# Fitting a nanobody to the helices of plant SRP72

A lysine stands beside a stretch of hydrophobic helix surface, offering a binder both a positive charge and a long carbon chain to lean on. It belongs to our target, a putative tetratricopeptide-like helical domain from the signal recognition particle subunit SRP72 of flowering plants.

Target sequence: MAPKPKPASSQPTPPPSVEDLFTTLNKHINASAFQNAVKLSDQILAISSSDEDAIRCKIVALIKDDRIDEALSAIRSSPKSLDDFGFLKAYCLYRQNKLDEALDALKG

Starting nanobody, 116 residues: EVQLVESGGGLVQPGRSLTLSCAASGFILSLYVMGWYRQAPGKQRELVAAIQIPSTNYADSVKGRFTISRDNAKNSIYLQMNSLRPEDTALYYCAAQEFGEDEEYWGQGTQVTVSS

Predicted starting complex, target first:
């Protein structure tokens, strides 16, 4: 006699709001959990693809997680050009030992 | 070399406003938690306001009166201080700490004196 599935007595929690996702993102950054910070930034960007804070947090978290190639890709593919992209790009290129390209990025 | 240089302090009357500035060099602001701290004579240094992506924090005693802001193009942060009170009198310091790092960088401080 196969057991019947028991009906679930609990409901799933509601999906987190963008505000809740940012609160969790801040916690991960403060705890140096940068892999999780990238995941949270991507969740926010799935809801609001041009959110400037989420774009910047993703790039910063990638840099801090030593994923420099991915950080450069995120800068180059961003739907918005943020005011510190020149500095962030230059830093990433410096980390790759591409000093001439890093200097060129500071000219932009 | 990381450097932080505060400016904008002075003597003001109660109820007036001041803007403090902190110019950073040798690092990219977006990689750091930045903040303002203050130390009154005989007291311990206390956090006044902090700014990091994507949020700001304030001490309860300054909420609604002080605003921290950041200008990435000028590599600077600011503290707008409104409705100043004599208990806001202190040496105000700019501080920076890179995300995930323990090392802290501090400016020399700028004096704010609120007196009649």
């Amino acid at each position: 006699m196969a057991p019947k599935p028991k009906p679930a007595s609990s409901q799933p929690t509601p999906p987190p709001s963008v505000e809740d996702l940012f609160t969790t993102l801040n916690k991960h950054i403060n705890a140096s959990a940068f892999q999780n910070a990238v995941k949270l930034s991507d969740q926010i960007l799935a809801i609001s693809s041009s959110d400037e804070d989420a774009i910047r947090c993703k790039i910063v978290a990638l840099i801090k997680d030593d994923r420099i190639d991915e950080a450069l890709s995120a800068i180059r593919s961003s739907p918005k050009s943020l005011d510190d992209f020149g500095f962030l790009k230059a830093y990433c290129l410096y980390r790759q030992n591409k000093l001439d390209e890093a200097l060129d990025a500071l000219k932009g | 070399e990381v450097q932080l240089v505060e400016s904008g302090g002075g003597l003001v009357q109660p109820g007036r406003s001041l803007t403090l500035s902190c110019a950073a060099s040798g690092f990219i602001l977006s990689l750091y938690v930045m903040g303002w701290y203050r130390q009154a004579p005989g007291k311990q240094r206390e956090l006044v306001a902090a700014i990091q992506i994507p949020s700001t924090n304030y001490a309860d005693s300054v909420k609604g009166r002080f605003t921290i802001s950041r200008d990435n193009a000028k590599n600077s942060i600011y503290l707008q201080m409104n409705s100043l009170r004599p208990e806001d009198t202190a040496l105000y310091y700019c501080a920076a700490q890179e995300f995930g790092e323990d090392e802290e960088y501090w400016g020399q401080g700028t004096q704010v004196t609120v007196s009649s």

Every structure and binding outcome here is a computer prediction, not a measurement. Numbering runs sequentially along each chain rather than by an antibody scheme. All mutations are in the binder, and each mutant is built on the incumbent, the best design so far.

## CDR3 and CDR2, at either side of the site

The first mutant pairs Glu98→Leu with Phe99→Asp. Glu98 forms a salt bridge with target Lys64, while Phe99 rests against target Ile29, Phe34 and Val60 and hydrogen-bonds to Lys64 through its backbone. If both mutations are made, the binder is predicted to bind far worse. No reliable pose emerges, though losing a salt bridge and placing charge on a greasy patch could both be costly.

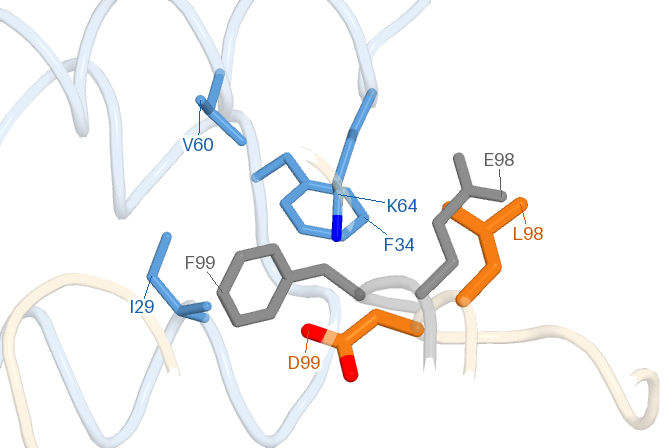
Phe99→Asp and Glu98→Leu near target Ile29, Phe34, Val60 and Lys64, with old side chains gray, new ones orange and target residues blue. The close-ups each come from a single predicted structure, whose polar contacts are dashed; the text counts only contacts that most of the models share.

Pro54→Val changes a CDR2 residue touching target Phe22, Asn26, Asp53 and Cys57. Were the binder to take it on, the expected result would be better binding. Valine trades Asp53 for target Leu25, and neighboring Ile53 reaches target Val60, suggesting a snugger hydrophobic fit. This mutant becomes the incumbent.

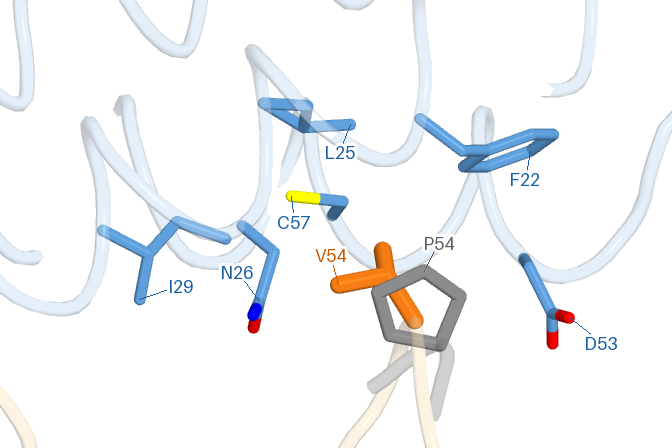
Pro54→Val among target Phe22, Leu25, Asn26 and Cys57.

Phe99→Ile and Glu101→Trp replace the ring on target Phe34 and another salt bridge to Lys64. In this variant, modelled recognition is about the same, so the incumbent stays. Ile99 keeps Phe34 and the backbone hydrogen bond, while Trp101 only grazes Lys64. Glu101's charge seems dispensable here.

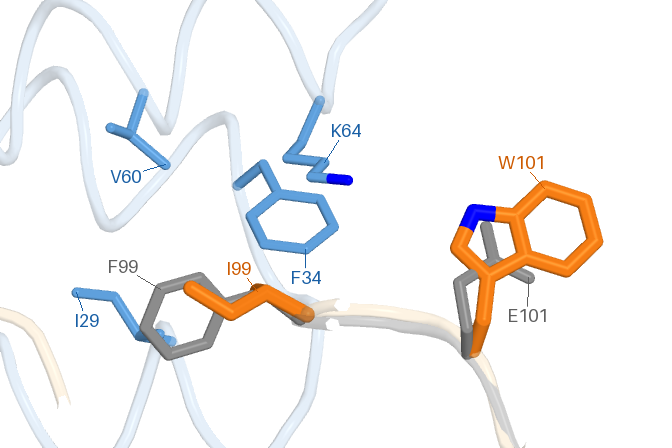
Phe99→Ile and Glu101→Trp beside target Phe34 and Lys64.

## The surface around Val60 and Arg56

Leu31→Tyr and Ile53→Phe alter residues that meet at target Val60, with Ile53 also touching target Asp53, Arg56 and Cys57. With both in place, the binder is expected to bind far worse. It has no dependable pose, perhaps because the rings need more room than this surface offers.

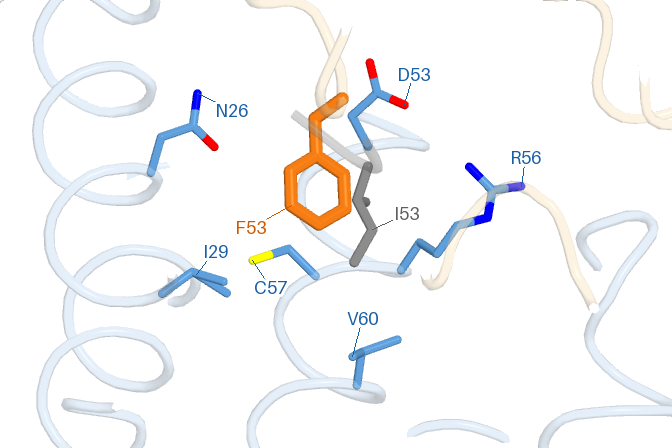
Ile53→Phe near target Asp53, Arg56, Cys57 and Val60.

Ser30→Glu comes with Ile53→Leu. Ser30 touches target Arg56 and hydrogen-bonds to target Asp84, while Ile53 lies along the helix bearing Val60. Adopting the pair would bring a predicted improvement, and both are carried forward. The pose shifts, Glu30 forms a salt bridge with Arg56, and Leu53 retains Arg56, Cys57 and Val60. The new charge pair is a plausible cause, but neither mutation is tested alone.

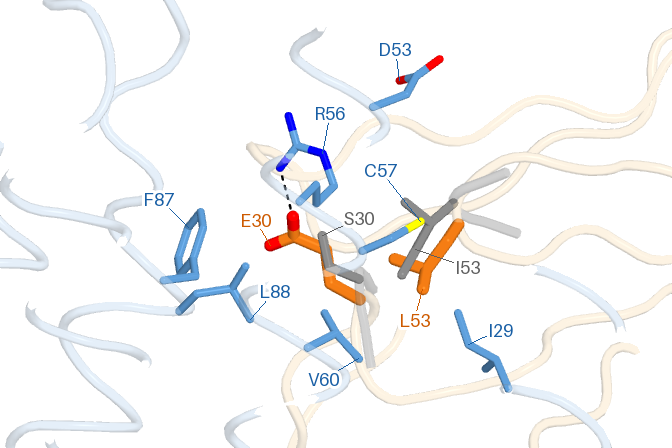
Ile53→Leu and Ser30→Glu beside target Arg56, Cys57, Val60 and Leu88.

Val33→Thr changes a CDR1 residue that just brushes target Asn30. In this variant, computed recognition is essentially intact, and the incumbent stands. Threonine makes no lasting contact, so the position appears peripheral.

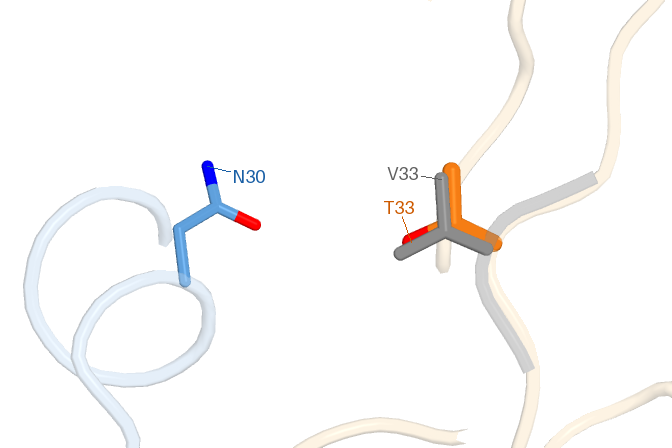
Val33→Thr near target Asn30.

Leu31→His replaces a side chain nestled among target Val60, Ile63, Leu88 and Tyr91. If it is made, predicted binding is far worse. There is no trustworthy pose to inspect, but a polar ring probably suits this hydrophobic pocket poorly.

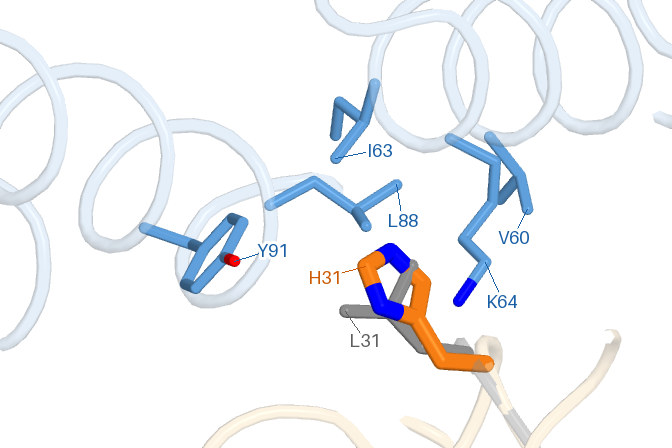
Leu31→His among target Val60, Ile63, Leu88 and Tyr91.

## CDR3 between Ser32 and Lys64

Gly100→Tyr adds a side chain where the loop skims target Ser32 and Phe34. Were the binder to accept it, the modelled result would be a large loss of binding. The pose shifts, and Lys64 loses its bonds to Glu101 and the Phe99 backbone, while tyrosine hardly engages the target. Glycine may permit the loop shape those bonds require.

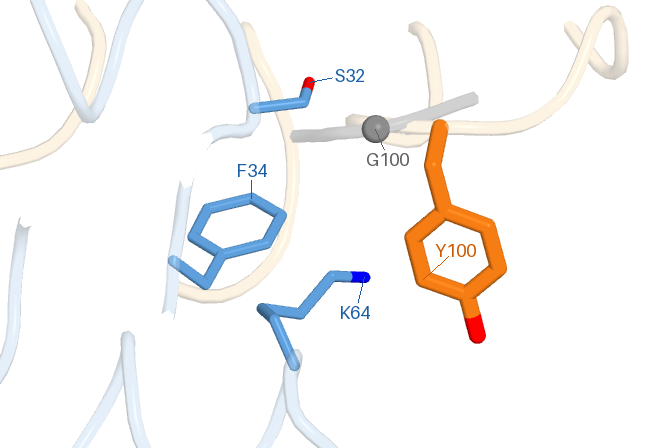
Gly100→Tyr near target Ser32, Phe34 and Lys64.

Glu98→Ala removes a carboxylate paired with target Lys64. In this variant, predicted recognition is poorer. Alanine holds no steady contact, and Phe99's backbone hydrogen bond disappears too, suggesting that Glu98 helps position the lysine against the loop.

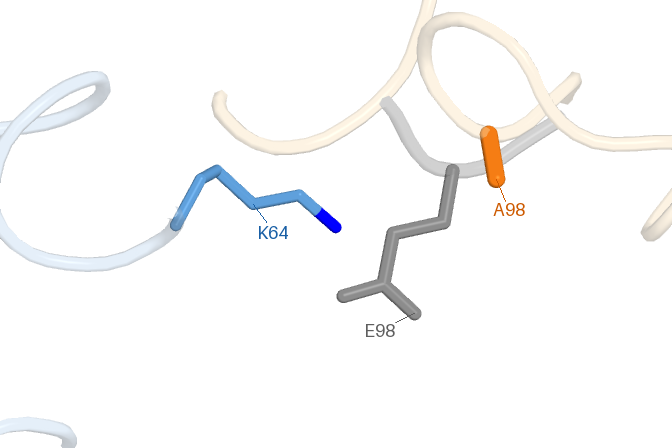
Glu98→Ala beside target Lys64.

## CDR2 from Asn26 to Cys57

Val33→Thr returns alongside Ser55→Gly, at residues that lightly touch target Asn30 and Asn26, respectively. If both are made, the binder is expected to bind about equally well, and neither is kept. Neither new residue holds a contact, but Val54's backbone gains a hydrogen bond to Asn26. There was apparently little to lose.

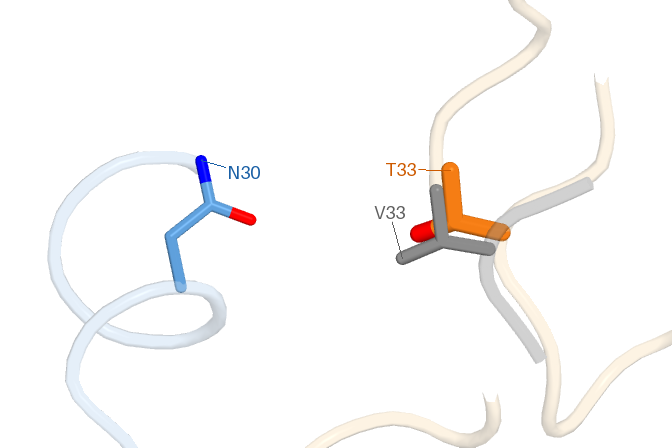
Val33→Thr with target Asn30.

Leu53→Tyr enlarges the side chain lying on target Arg56, Cys57 and Val60. Taking it on would mean a steep drop in computed binding. Tyrosine keeps those partners and adds target Ile29, but Val54 leaves Cys57 and Glu30 stops packing against Arg56. The ring seems to make room for itself at its neighbors' expense.

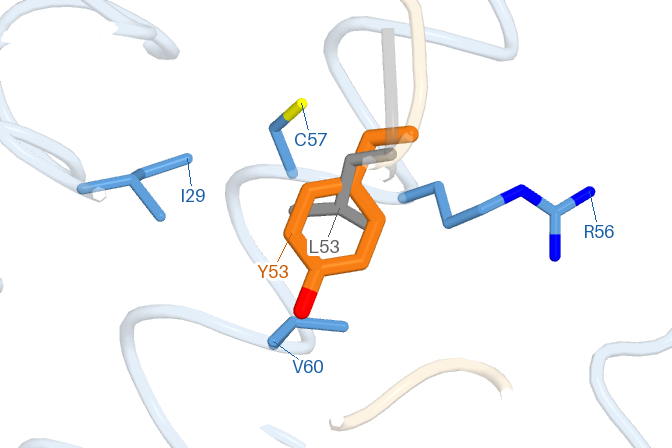
Leu53→Tyr among target Ile29, Arg56, Cys57 and Val60.

## The Phe34 patch

Phe99→Glu and Glu101→Thr replace the ring lying against target Ile29, Phe34, Val60 and Lys64, plus a salt bridge to that lysine. In this variant, modelled recognition is poorer. The binder shifts, leaving Glu99 faintly touching target Asn30 and Ser32 and Thr101 without a stable partner. Since an earlier mutant tolerates losing Glu101, the vacated hydrophobic patch is the likelier cause.

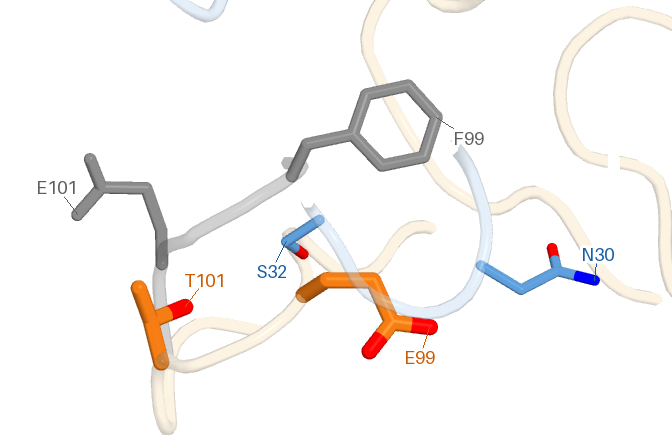
Phe99→Glu and Glu101→Thr near target Asn30 and Ser32, with the old binder overlaid on the new pose.

Leu29→Ile accompanies Phe99→Tyr. The binder's Leu29 has no regular target contact, while Phe99 covers the Phe34 patch. If both mutations are made, the binder is predicted to bind far better, making this the incumbent. Tyr99 keeps target Ile29, Phe34 and the backbone bond to Lys64, and Val54 regains target Asn26. The new isoleucine still has no steady partner. These contacts don't explain so large a gain, and either mutation could be responsible.

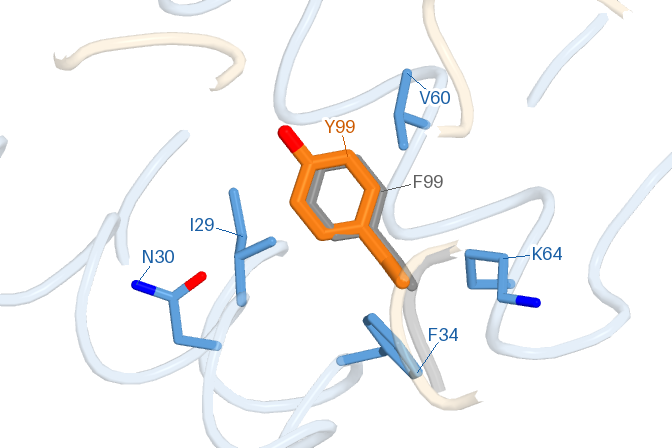
Phe99→Tyr beside target Ile29, Asn30, Phe34 and Lys64.

## The Tyr91 pocket and the surrounding loops

Leu31→Val and Glu98→Asp shorten both the leucine in the target's Tyr91 pocket and an acid paired with Lys64. Were the binder to adopt them, predicted binding would fall sharply. Val31 reaches only target Val60. Asp98 keeps its salt bridge, but Tyr99 and Glu101 lose their bonds to Lys64, so reach may matter at either position.

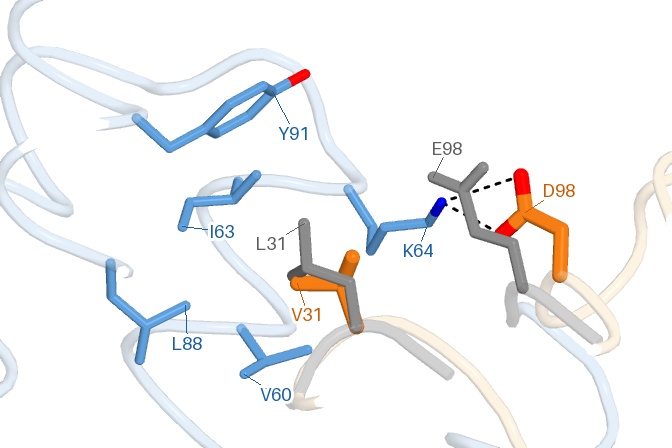
Leu31→Val and Glu98→Asp near target Val60, Lys64 and Tyr91.

Leu31→Ile moves the branch point of the side chain touching target Val60, Ile63, Leu88 and Tyr91. In this variant, computed recognition is poorer. Isoleucine misses Ile63 and Leu88, which suggests that the pocket selects for shape as well as hydrophobicity.

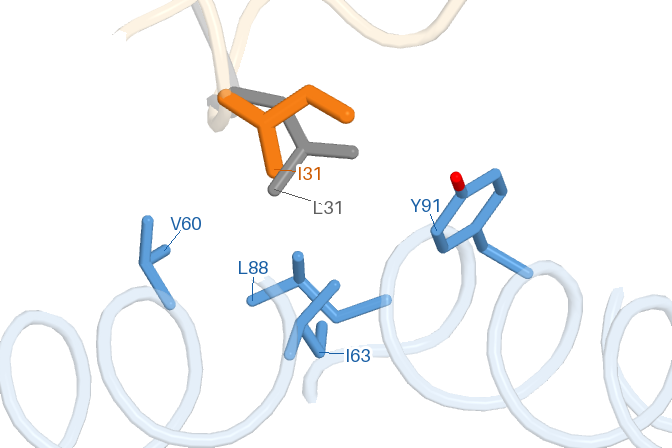
Leu31→Ile among target Val60, Ile63, Leu88 and Tyr91.

Ile28→Val is paired with Leu53→Trp. Ile28 leans on target Phe87 and Tyr91, and Leu53 on target Arg56, Cys57 and Val60. If both change, the binder is expected to bind far worse. Val28 exchanges Tyr91 for target Leu88, Trp53 exchanges Arg56 for target Ile29, and Val54 loses Asn26 and Cys57. This resembles the apparent crowding by Tyr53, although Val28 may contribute.

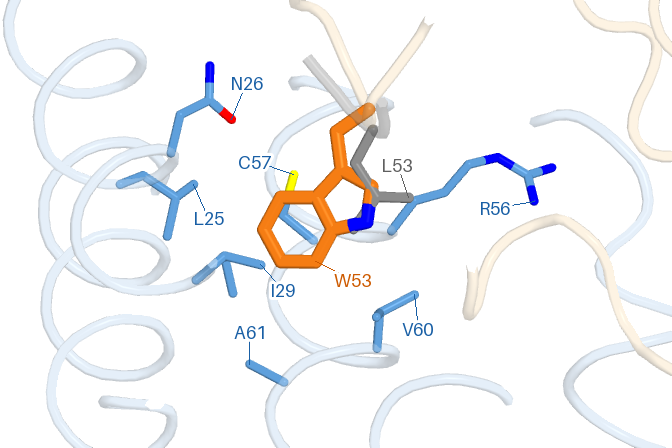
Leu53→Trp near target Ile29, Arg56, Cys57 and Val60.

Ser55→Gly, now alone, removes a hydroxyl that hydrogen-bonds to target Asn26 in this incumbent. Taking it on would leave modelled binding about unchanged, so serine stays. Val54 loses packing against Asn26 and Cys57, but its backbone hydrogen-bonds to Asn26, possibly compensating.

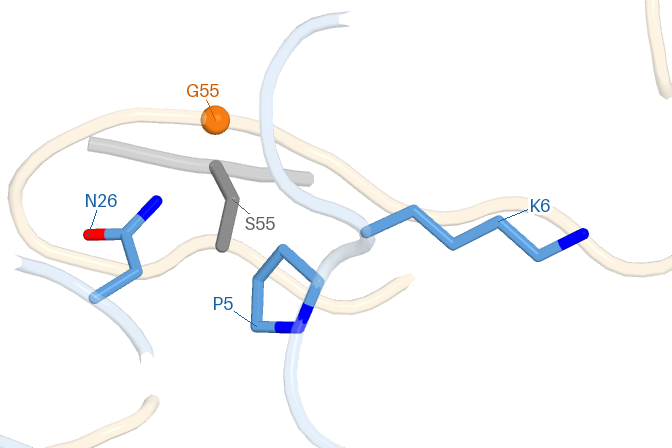
Ser55→Gly with target Pro5, Lys6 and Asn26.

## The whole interface

The best design carries Leu29→Ile, Ser30→Glu, Ile53→Leu, Pro54→Val and Phe99→Tyr. Its interface is confidently modelled, and it is predicted to bind far better than the starting nanobody.

Final sequence: EVQLVESGGGLVQPGRSLTLSCAASGFIIELYVMGWYRQAPGKQRELVAAIQLVSTNYADSVKGRFTISRDNAKNSIYLQMNSLRPEDTALYYCAAQEYGEDEEYWGQGTQVTVSS

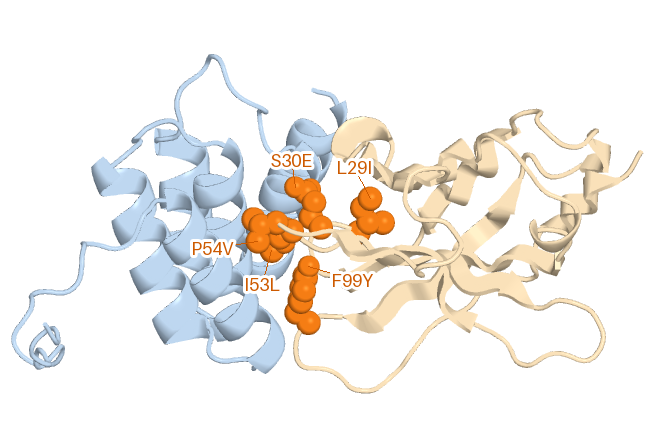
The final complex, with the target pale blue, the binder pale orange and side chains that differ from the start as orange spheres.

The predictions favor a closely fitted aliphatic center. The binder's Leu31 fills the pocket formed by target Val60, Ile63, Leu88 and Tyr91, with Ile28 alongside on target Phe87 and Tyr91. Leu53 and Val54 cover the surface around target Cys57.

Around that center, they favor acids facing the target's bases: Glu98 at Lys64 and probably Glu30 at Arg56. Binder position 99 suits a large hydrophobic or aromatic side chain against target Phe34, with tyrosine, paired with isoleucine at binder position 29, faring best. Gly100 is worth keeping, while binder positions 33, 55 and 101 look more forgiving.

The predictions argue against aromatic bulk at binder positions 53 and 100, negative charge at 99, removing the acid at 98, and every replacement tried for Leu31.